# Editing a minibinder against a replication initiator A domain protein

The target is a replication initiator A N-terminal domain-containing protein from Eubacteriales.

Target sequence: MKENISFEFIKSDKTEPNIYYRIPKILFESSVFEDLSTDAKYLYSFMLDRVSLSSKNKWIDPDGRVYIIYTVKQVCEILKCGKDKASKLLAELDSENGIGLIERVRRGLCKPDKIYVKDIVVRKDHVDKKESAASENATSGDRFNRLQEGEKQRS

Starting binder: QSRFAKLFELAKENPENASEYYDMMIDEYGELEQSVEQGEDRAEFEEAERILEENPEVFEEVEEALQ

Structure prediction before any mutation:
């Protein structure tokens, strides 16, 4: 039996009906993430949603870090992909093989990994204030960086 | 019989294809963990835990093969 779905114009007064996944805009706006595939960006966003459920359900390690269980089968189901692609997407995200938006911790003994989903943190205030005050020294730093690279090769 | 236990028996009966059954057992364990979080399937989860605890050498070999 199929759902009864229609598409209607959005009206200015409205109630929001729905549940939806939140996809961080920074995944598409920062060059840090330009090599992350679109499917990996979706997968990370789906995992963020699962984190909200996990903190309500007490999946928290002794350090207060929330983790999720997310099986390869579940990745295949939500992204409509095979196991090879699911494994590649997980590898794009993890700290060992990819960008490090998640960390997979093996539990062994035929159990799925624990997955720690990391928040994307942007800090700006320290750079702008400090860089202004020390801009004359930064000129020296630029020369030092160039020289240091050459010295290591010569040494 | 729980699905986890049935998969374990199938893996034992089909050693040349056992890796597929062990993959399915990993998925099933994760689903049982999620069901227990929702207040369901406690008995099935506890059976899976017993199977893992009672057969450590089997699952050590499986871990190596699935790597």
């Amino acid at each position: 039996m199929k759902e009864n779905i229609s598409f209607e114009f959005i009206k200015s007064d409205k109630t929001e009906p729905n549940i939806y996944y939140r996809i961080p805009k920074i995944l598409f706006e920062s060059s840090v993430f330009e090599d992350l595939s679109t499917d990996a960006k979706y997968l990370y966003s789906f995992m963020l949603d699962r984190v909200s459920l996990s903190s309500k359900n007490k999946w928290i390690d002794p350090d207060g870090r929330v983790y999720i269980i997310y099986t390869v089968k579940q990745v295949c189901e939500i992204l409509k992909c095979g196991k090879d692609k699911a494994s590649k997407l997980l590898a794009e995200l993890d700290s060992e093989n990819g960008i490090g938006l998640i960390e997979r911790v093996r539990r062994g003994l035929c159990k799925p990994d624990k997955i720690y989903v990391k928040d994307i943190v942007v800090r700006k205030d320290h750079v702008d204030k400090k860089e202004s005050a020390a801009s004359e020294n930064a000129t020296s730093g630029d020369r030092f960086n160039r020289l240091q690279e050459g010295e290591k090769q010569r040494s | 019989q729980s699905r986890f236990a049935k998969l374990f028996e199938l893996a034992k009966e089909n050693p040349e294809n056992a890796s597929e059954y062990y993959d399915m057992m990993i998925d099933e364990y994760g689903e049982l963990e999620q069901s227990v979080e929702q207040g369901e399937d406690r008995a099935e989860f506890e059976e899976a835990e017993r199977i893992l605890e009672e057969n450590p050498e089997v699952f050590e070999e499986v871990e190596e093969a699935l790597q």

All structures and changes in binding here are computed predictions, not measurements.

1. What happens to binding with p.Met25Val, p.Ile26Leu and p.Glu33Val? In the binder, Met25 grazes the target's Cys110, Ile26 rests against Cys110 and Pro112, and Glu33 touches Trp59 and forms a salt bridge with Arg107. Predicted binding gets weaker, and no reliable pose emerges. Valine cannot pair with arginine, which may contribute, but the edits cannot be separated.

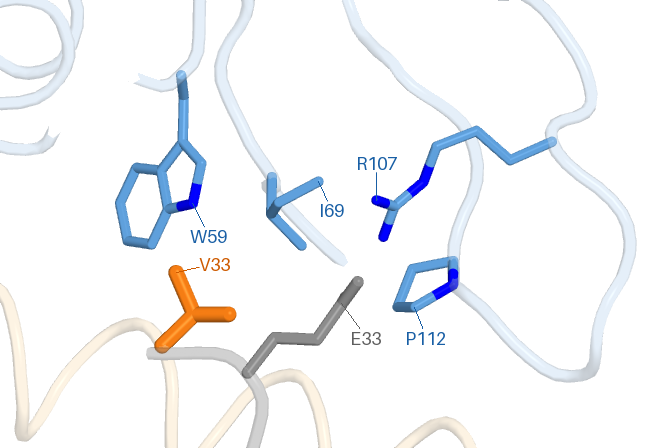
Binder edit p.Glu33Val near target Trp59 and Arg107, with the old side chain gray, the new one orange and target residues blue. Throughout, dashed lines are the polar contacts of just the one model drawn; the discussion ignores those that don't recur across predictions.

2. Do p.Ser19Ala, p.Gly30Pro and p.Glu37Leu make a better, worse or equivalent binder? Ser19 has no lasting target contact, Gly30 brushes the target's Ile69, Thr71 and Pro112, and Glu37 meets Asn57 and Trp59. The prediction is a far worse binder, with its placement uncertain. Proline plausibly disrupts the second helix, which carries much of the interface.

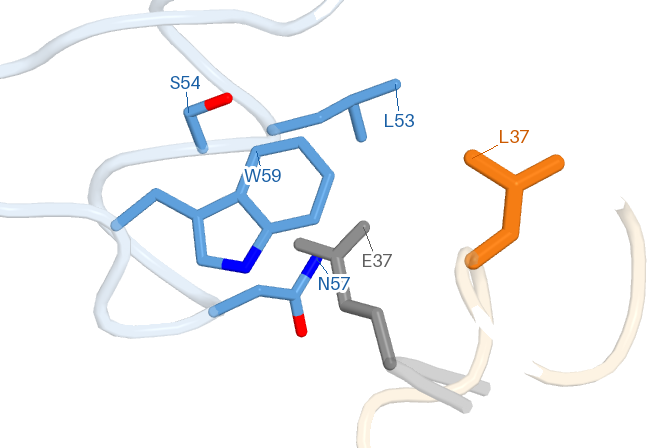
p.Glu37Leu, overlaid on the earlier pose, near target Asn57 and Trp59.

3. Do p.Glu33Lys and p.Gln34Met improve binding, or are they a liability? Glu33 pairs with the target's Arg107, while Gln34 hydrogen-bonds to Gln74 and the Ile69 backbone. They are a large predicted liability, leaving no trustworthy pose. Lysine probably repels Arg107, and methionine lacks the amide that made those bonds.

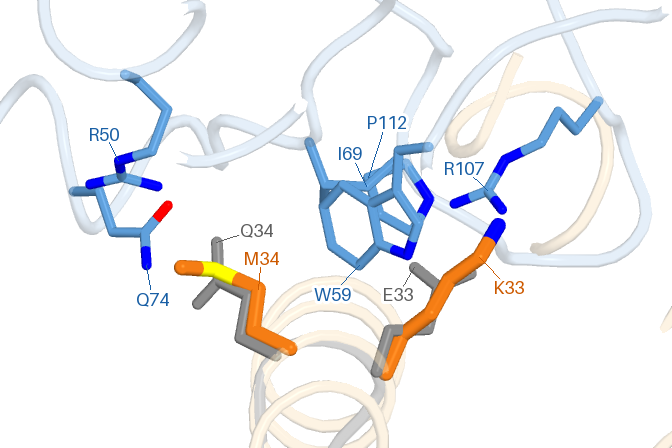
p.Gln34Met and p.Glu33Lys, overlaid on the earlier pose, near target Ile69, Gln74 and Arg107.

4. Could p.Leu52Ile and p.Val58Phe boost affinity? Leu52 leans on the target's Lys111, and Val58 has no steady contact. Yes, a boost is predicted, and this becomes the current lead. Ile52 now meets the target's Cys110, while Phe58 stays off the interface. The binder's Phe4 and Tyr22 also reach Cys110, with Tyr22 hydrogen-bonding to its backbone, though Glu63 leaves target Gly108. Repacking the binder may improve its fit around this loop.

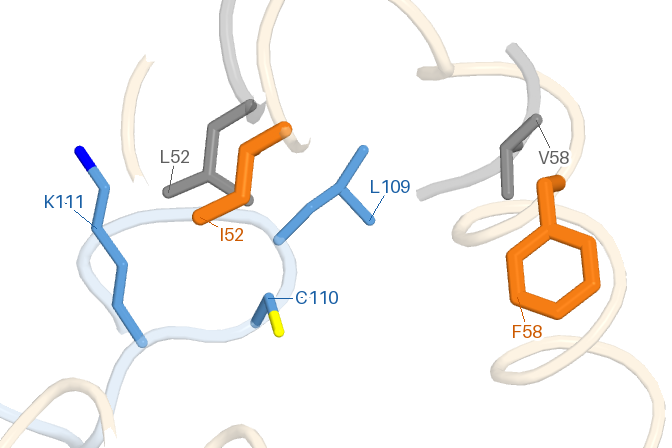
p.Leu52Ile and p.Val58Phe with target Leu109, Cys110 and Lys111.

5. What do p.Phe8Tyr, p.Glu37Ala and p.Ile52Ala do to binding? Phe8 is off the interface, Glu37 touches the target's Trp59, and Ile52 touches Cys110. Nothing notable: predicted binding holds steady, and the current lead stays. Tyr8 makes no contact, Ala37 skims Trp59, and Ala52 still reaches Cys110, although the binder's Met25 no longer does. Neither 37 nor 52 seems to need bulk.

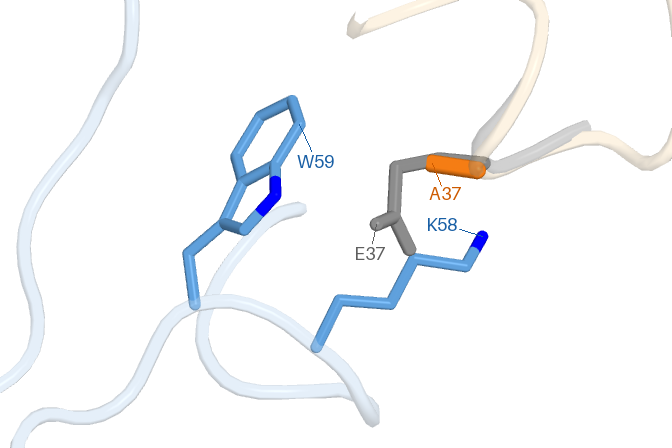
p.Glu37Ala beside target Lys58 and Trp59.

6. Does binding survive p.Glu61Ala, p.Val62Ile and p.Leu66Lys intact? All three sit in the binder's fourth helix without steady target contact. Yes, and it is predicted to improve, so these edits join the current lead. The new residues stay clear of the target too, so contacts do not explain the gain; a steadier helix is one possibility.

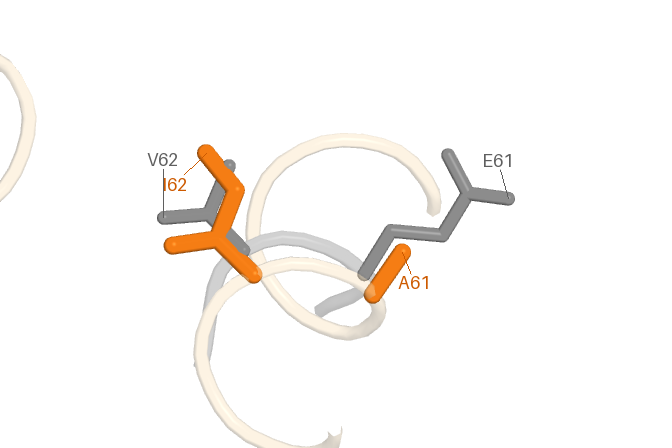
p.Glu61Ala and p.Val62Ile, with no target residue near enough to draw.

7. How does binding respond to p.Asp27Asn, p.Glu49Lys and p.Pro56Arg? Asp27 touches the target's Thr71 and Lys73 and hydrogen-bonds to the Lys73 backbone. Glu49 grazes Lys111, and Pro56 grazes Leu109. Predicted binding gets weaker. Asn27 keeps only its packing on Lys73, Lys49 loses contact, and Arg56 settles against Leu109. Each edit makes the binder more positive, which probably suits this basic surface poorly.

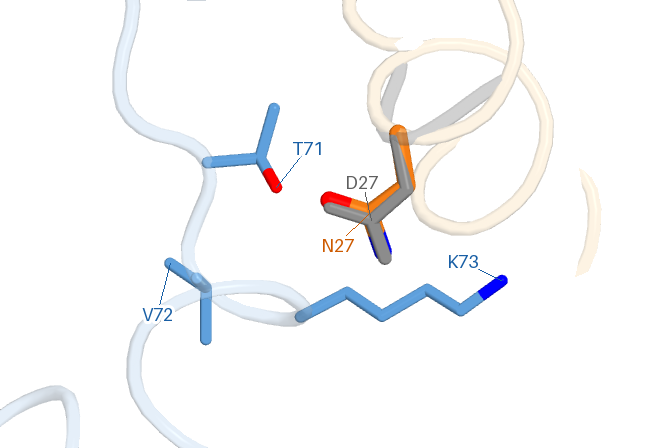
p.Asp27Asn near target Thr71, Val72 and Lys73.

8. Is the binder better, worse or equivalent with p.Glu31Leu, p.Glu49Lys and p.Glu63Tyr? Glu31 pairs with the target's Lys73 but lies near the like-charged Glu77. Glu49 brushes Lys111, and Glu63 pairs with Arg106 and touches Leu109. It is predicted to be worse. Leu31 only skims Lys73 and Gln74, Lys49 makes no contact, and Tyr63 lies against Arg106 and Leu109. Packing apparently fails to replace the lost charge attraction.

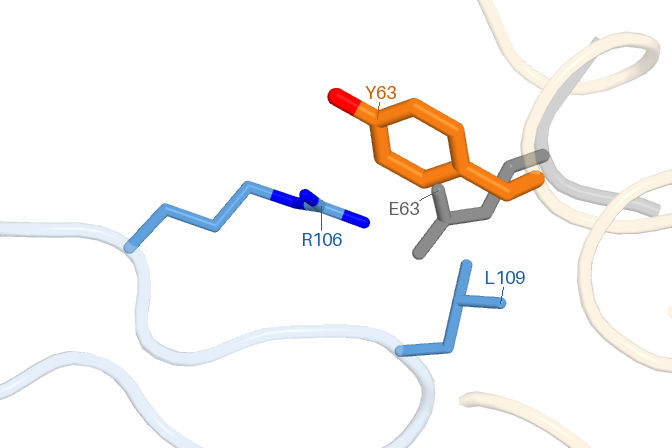
p.Glu63Tyr beside target Arg106 and Leu109.

9. Are p.Tyr22Ile, p.Ile26Glu and p.Glu63Leu a help or a liability? Tyr22 packs and hydrogen-bonds at the target's Cys110, Ile26 covers Cys110 and Pro112, and Glu63 pairs with Arg106. They are a severe liability in the prediction. Ile22 touches Leu109 and Cys110 without the hydrogen bond, Glu26 lies along Cys110 to Pro112, and Leu63 just reaches Leu109. The binder's Asp23 also loses its salt bridge to target Lys83. Burying a charge while shedding polar bonds is a likely cause.

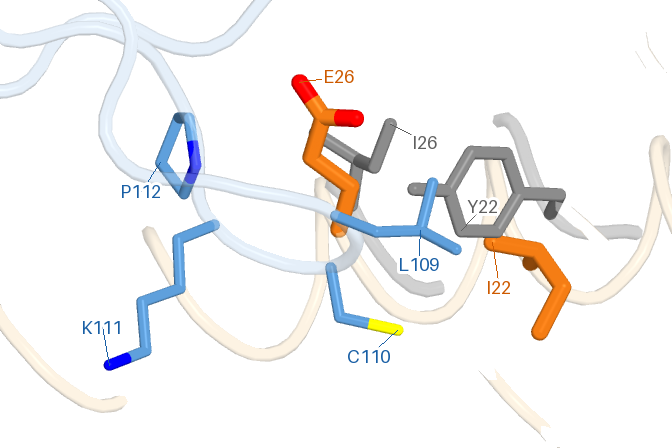
p.Ile26Glu and p.Tyr22Ile against target Leu109, Cys110, Lys111 and Pro112.

10. Could p.Phe4Ile, p.Tyr22Trp and p.Glu31Thr raise affinity? Phe4 and Tyr22 both meet the target's Cys110, and Glu31 pairs with Lys73. No, predicted affinity falls sharply, and the binder finds no dependable pose. Tryptophan is bulkier than tyrosine and lacks its hydroxyl, so it may fit the loop badly, though it is not tested alone.

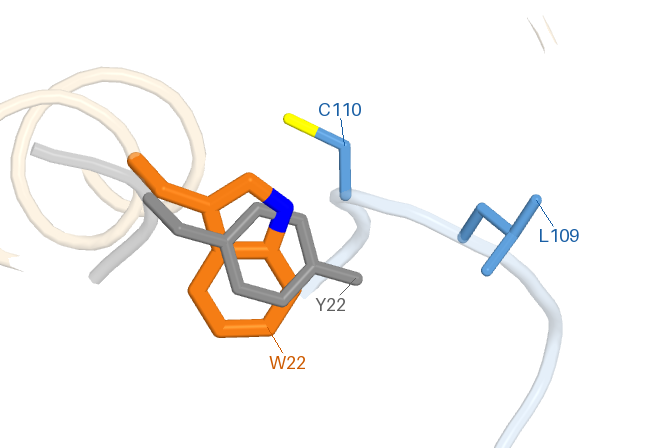
p.Tyr22Trp near target Leu109 and Cys110.

11. What effect do p.Tyr29Glu and p.Glu31Tyr have? Tyr29 rests on the target's Lys111 and Pro112, while Glu31 pairs with Lys73. Modelled binding holds steady, and the current lead is kept. Tyr31 merely grazes Thr71, but Glu29 forms salt bridges with Arg107 and Lys111. The binder's Glu49 also pairs with Lys111, and Ile52 reaches target Leu109. The new pairs may offset the lost one.

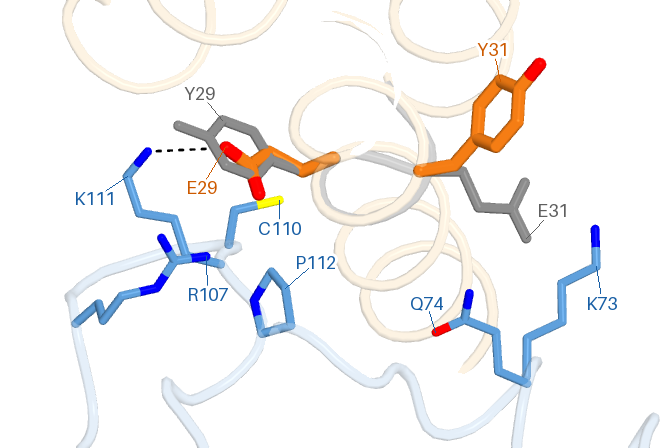
p.Tyr29Glu and p.Glu31Tyr among target Lys73, Arg107, Lys111 and Pro112.

12. Does binding come through p.Phe4Tyr, p.Ile26Tyr and p.Glu31Gln intact? Phe4 touches the target's Cys110, Ile26 touches Cys110 and Pro112, and Glu31 pairs with Lys73. No, it is predicted to weaken greatly, without a credible pose. Since trial 11 tolerates losing Glu31, albeit with new pairs elsewhere, crowding by Tyr26 is a reasonable suspect.

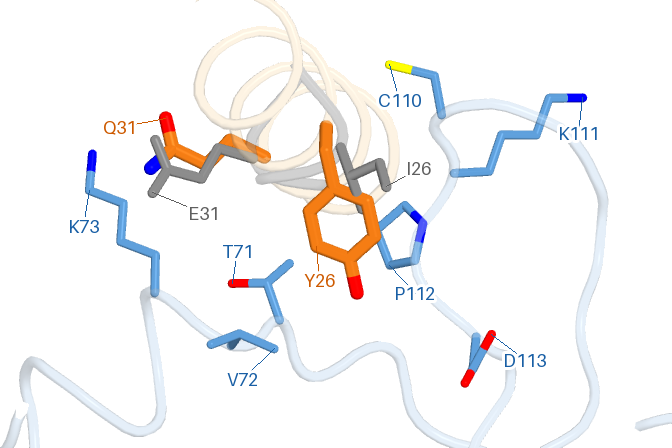
p.Ile26Tyr and p.Glu31Gln near target Lys73, Cys110 and Pro112.

13. What happens if we go with p.Asp23Asn and p.Glu63Gln? Asp23 pairs with the target's Lys83, and Glu63 with Arg106. Computed binding gets weaker. Asn23 loses contact, and Gln63 only brushes Arg106 and Leu109. These amides keep roughly the shapes of the acids, so charge likely matters at one or both sites.

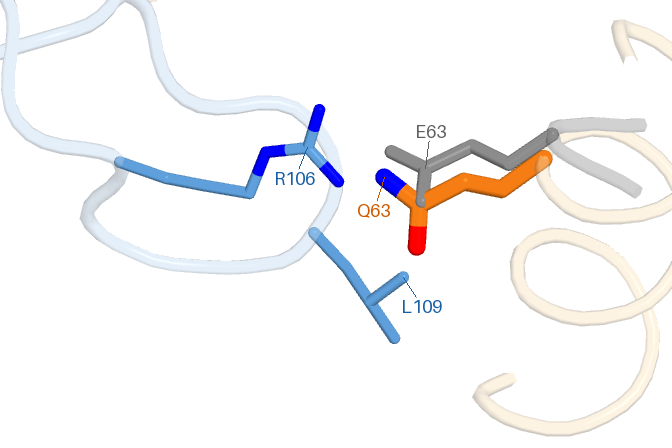
p.Glu63Gln beside target Arg106 and Leu109.

14. Do p.Tyr22Val, p.Gln34Asn and p.Glu37Leu give a better, worse or equivalent binder? Tyr22 bonds to the target's Cys110 backbone, Gln34 bonds to Ile69 and Gln74, and both Gln34 and Glu37 touch Trp59. A much worse binder is predicted. Leu37 still meets Trp59, but Val22 and Asn34 make only glancing contacts, probably being too short. The binder's Glu49 gains a salt bridge to target Lys111, while Glu63 leaves Leu109.

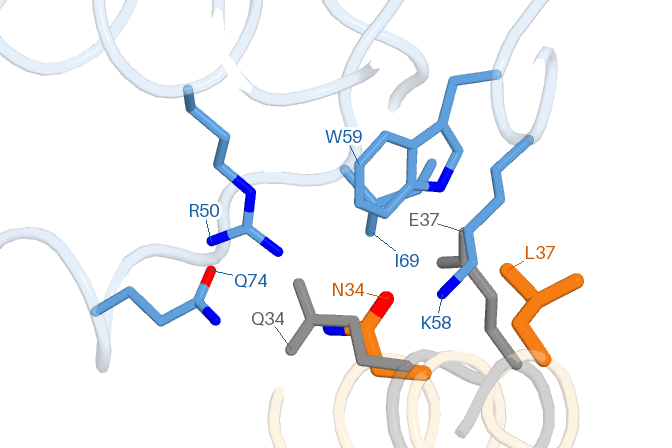
p.Gln34Asn and p.Glu37Leu near target Trp59, Ile69 and Gln74.

15. Do p.Phe4Met, p.Glu37Gly and p.Phe59His aid binding or hinder it? Phe4 touches the target's Cys110, Glu37 its Trp59, and Phe59 its Leu109 and Cys110. They are predicted to hinder it badly. Met4 loses contact, the Gly37 backbone bonds to Asn57, and His59 keeps only Cys110. The binder's Ile62 and Glu63 reach Cys110, but Tyr22 lets go of it, and Asp27 loses its bond to target Lys73. Glycine may loosen the helix, and polar histidine may unsettle the packing.

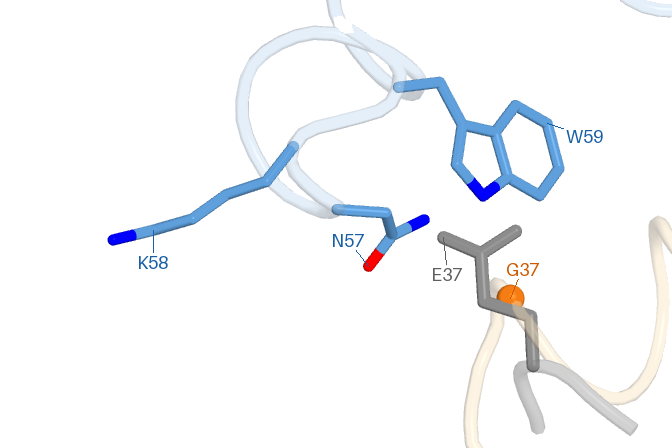
p.Glu37Gly near target Asn57, Lys58 and Trp59.

16. Could p.Phe4Met, p.Glu37Ala and p.Glu64Arg boost affinity? Phe4 touches the target's Cys110, Glu37 touches Trp59, and Glu64 has no steady contact. Yes, a gain is predicted, making this the current lead. Ala37 rests on Asn57, Met4 and Arg64 stay off the target, and the binder's Phe59 leaves Cys110. These contacts do not explain the gain, but tolerance of Met4 points to Gly37 or His59 as the trouble in trial 15.

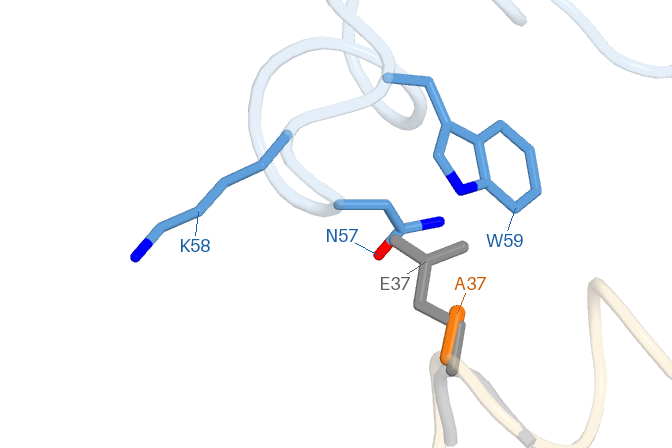
p.Glu37Ala near target Asn57, Lys58 and Trp59.

The best design carries the edits from trials 4, 6 and 16. It has a confidently modelled interface and is predicted to bind far better than the starting binder.

Final binder: QSRMAKLFELAKENPENASEYYDMMIDEYGELEQSVAQGEDRAEFEEAERIIEENPEFFEAIERAKQ

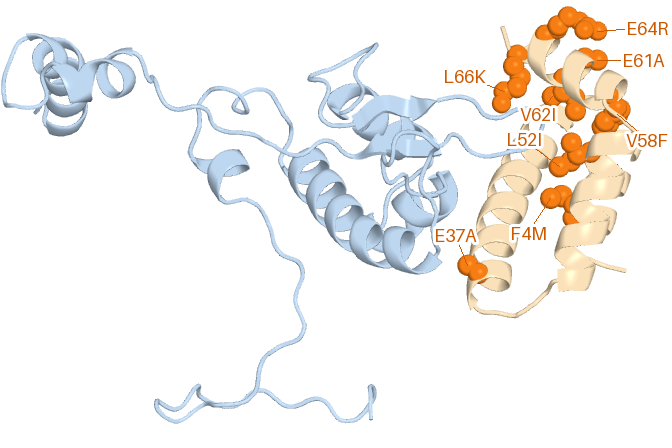
The final complex, with the target pale blue, the binder pale orange and side chains changed from the start as orange spheres.

Because edits come in groups, the needs of single positions are inferences. The predictions favor snug, largely nonpolar packing on the target's loop from Leu109 to Pro112, supplied by the binder's Tyr22, Ile26, Ile52 and Phe59, with Tyr22 also hydrogen-bonding to the backbone. They favor glutamine at binder position 34, long enough to bond to target Ile69 and Gln74, and aspartate at 27 for the target's Val72 and Lys73 backbone.

They also favor acids facing the target's basic residues: Asp23 for Lys83, Glu33 for Arg107 and Glu63 for Arg106. The binder's Glu31 and Tyr29 seem more negotiable, alanine suffices at 37, and gains can come from positions outside the interface. The predictions argue against removing acids without compensation, placing charge or bulk at 26, shortening 22 or 34, and introducing proline or glycine into the second helix.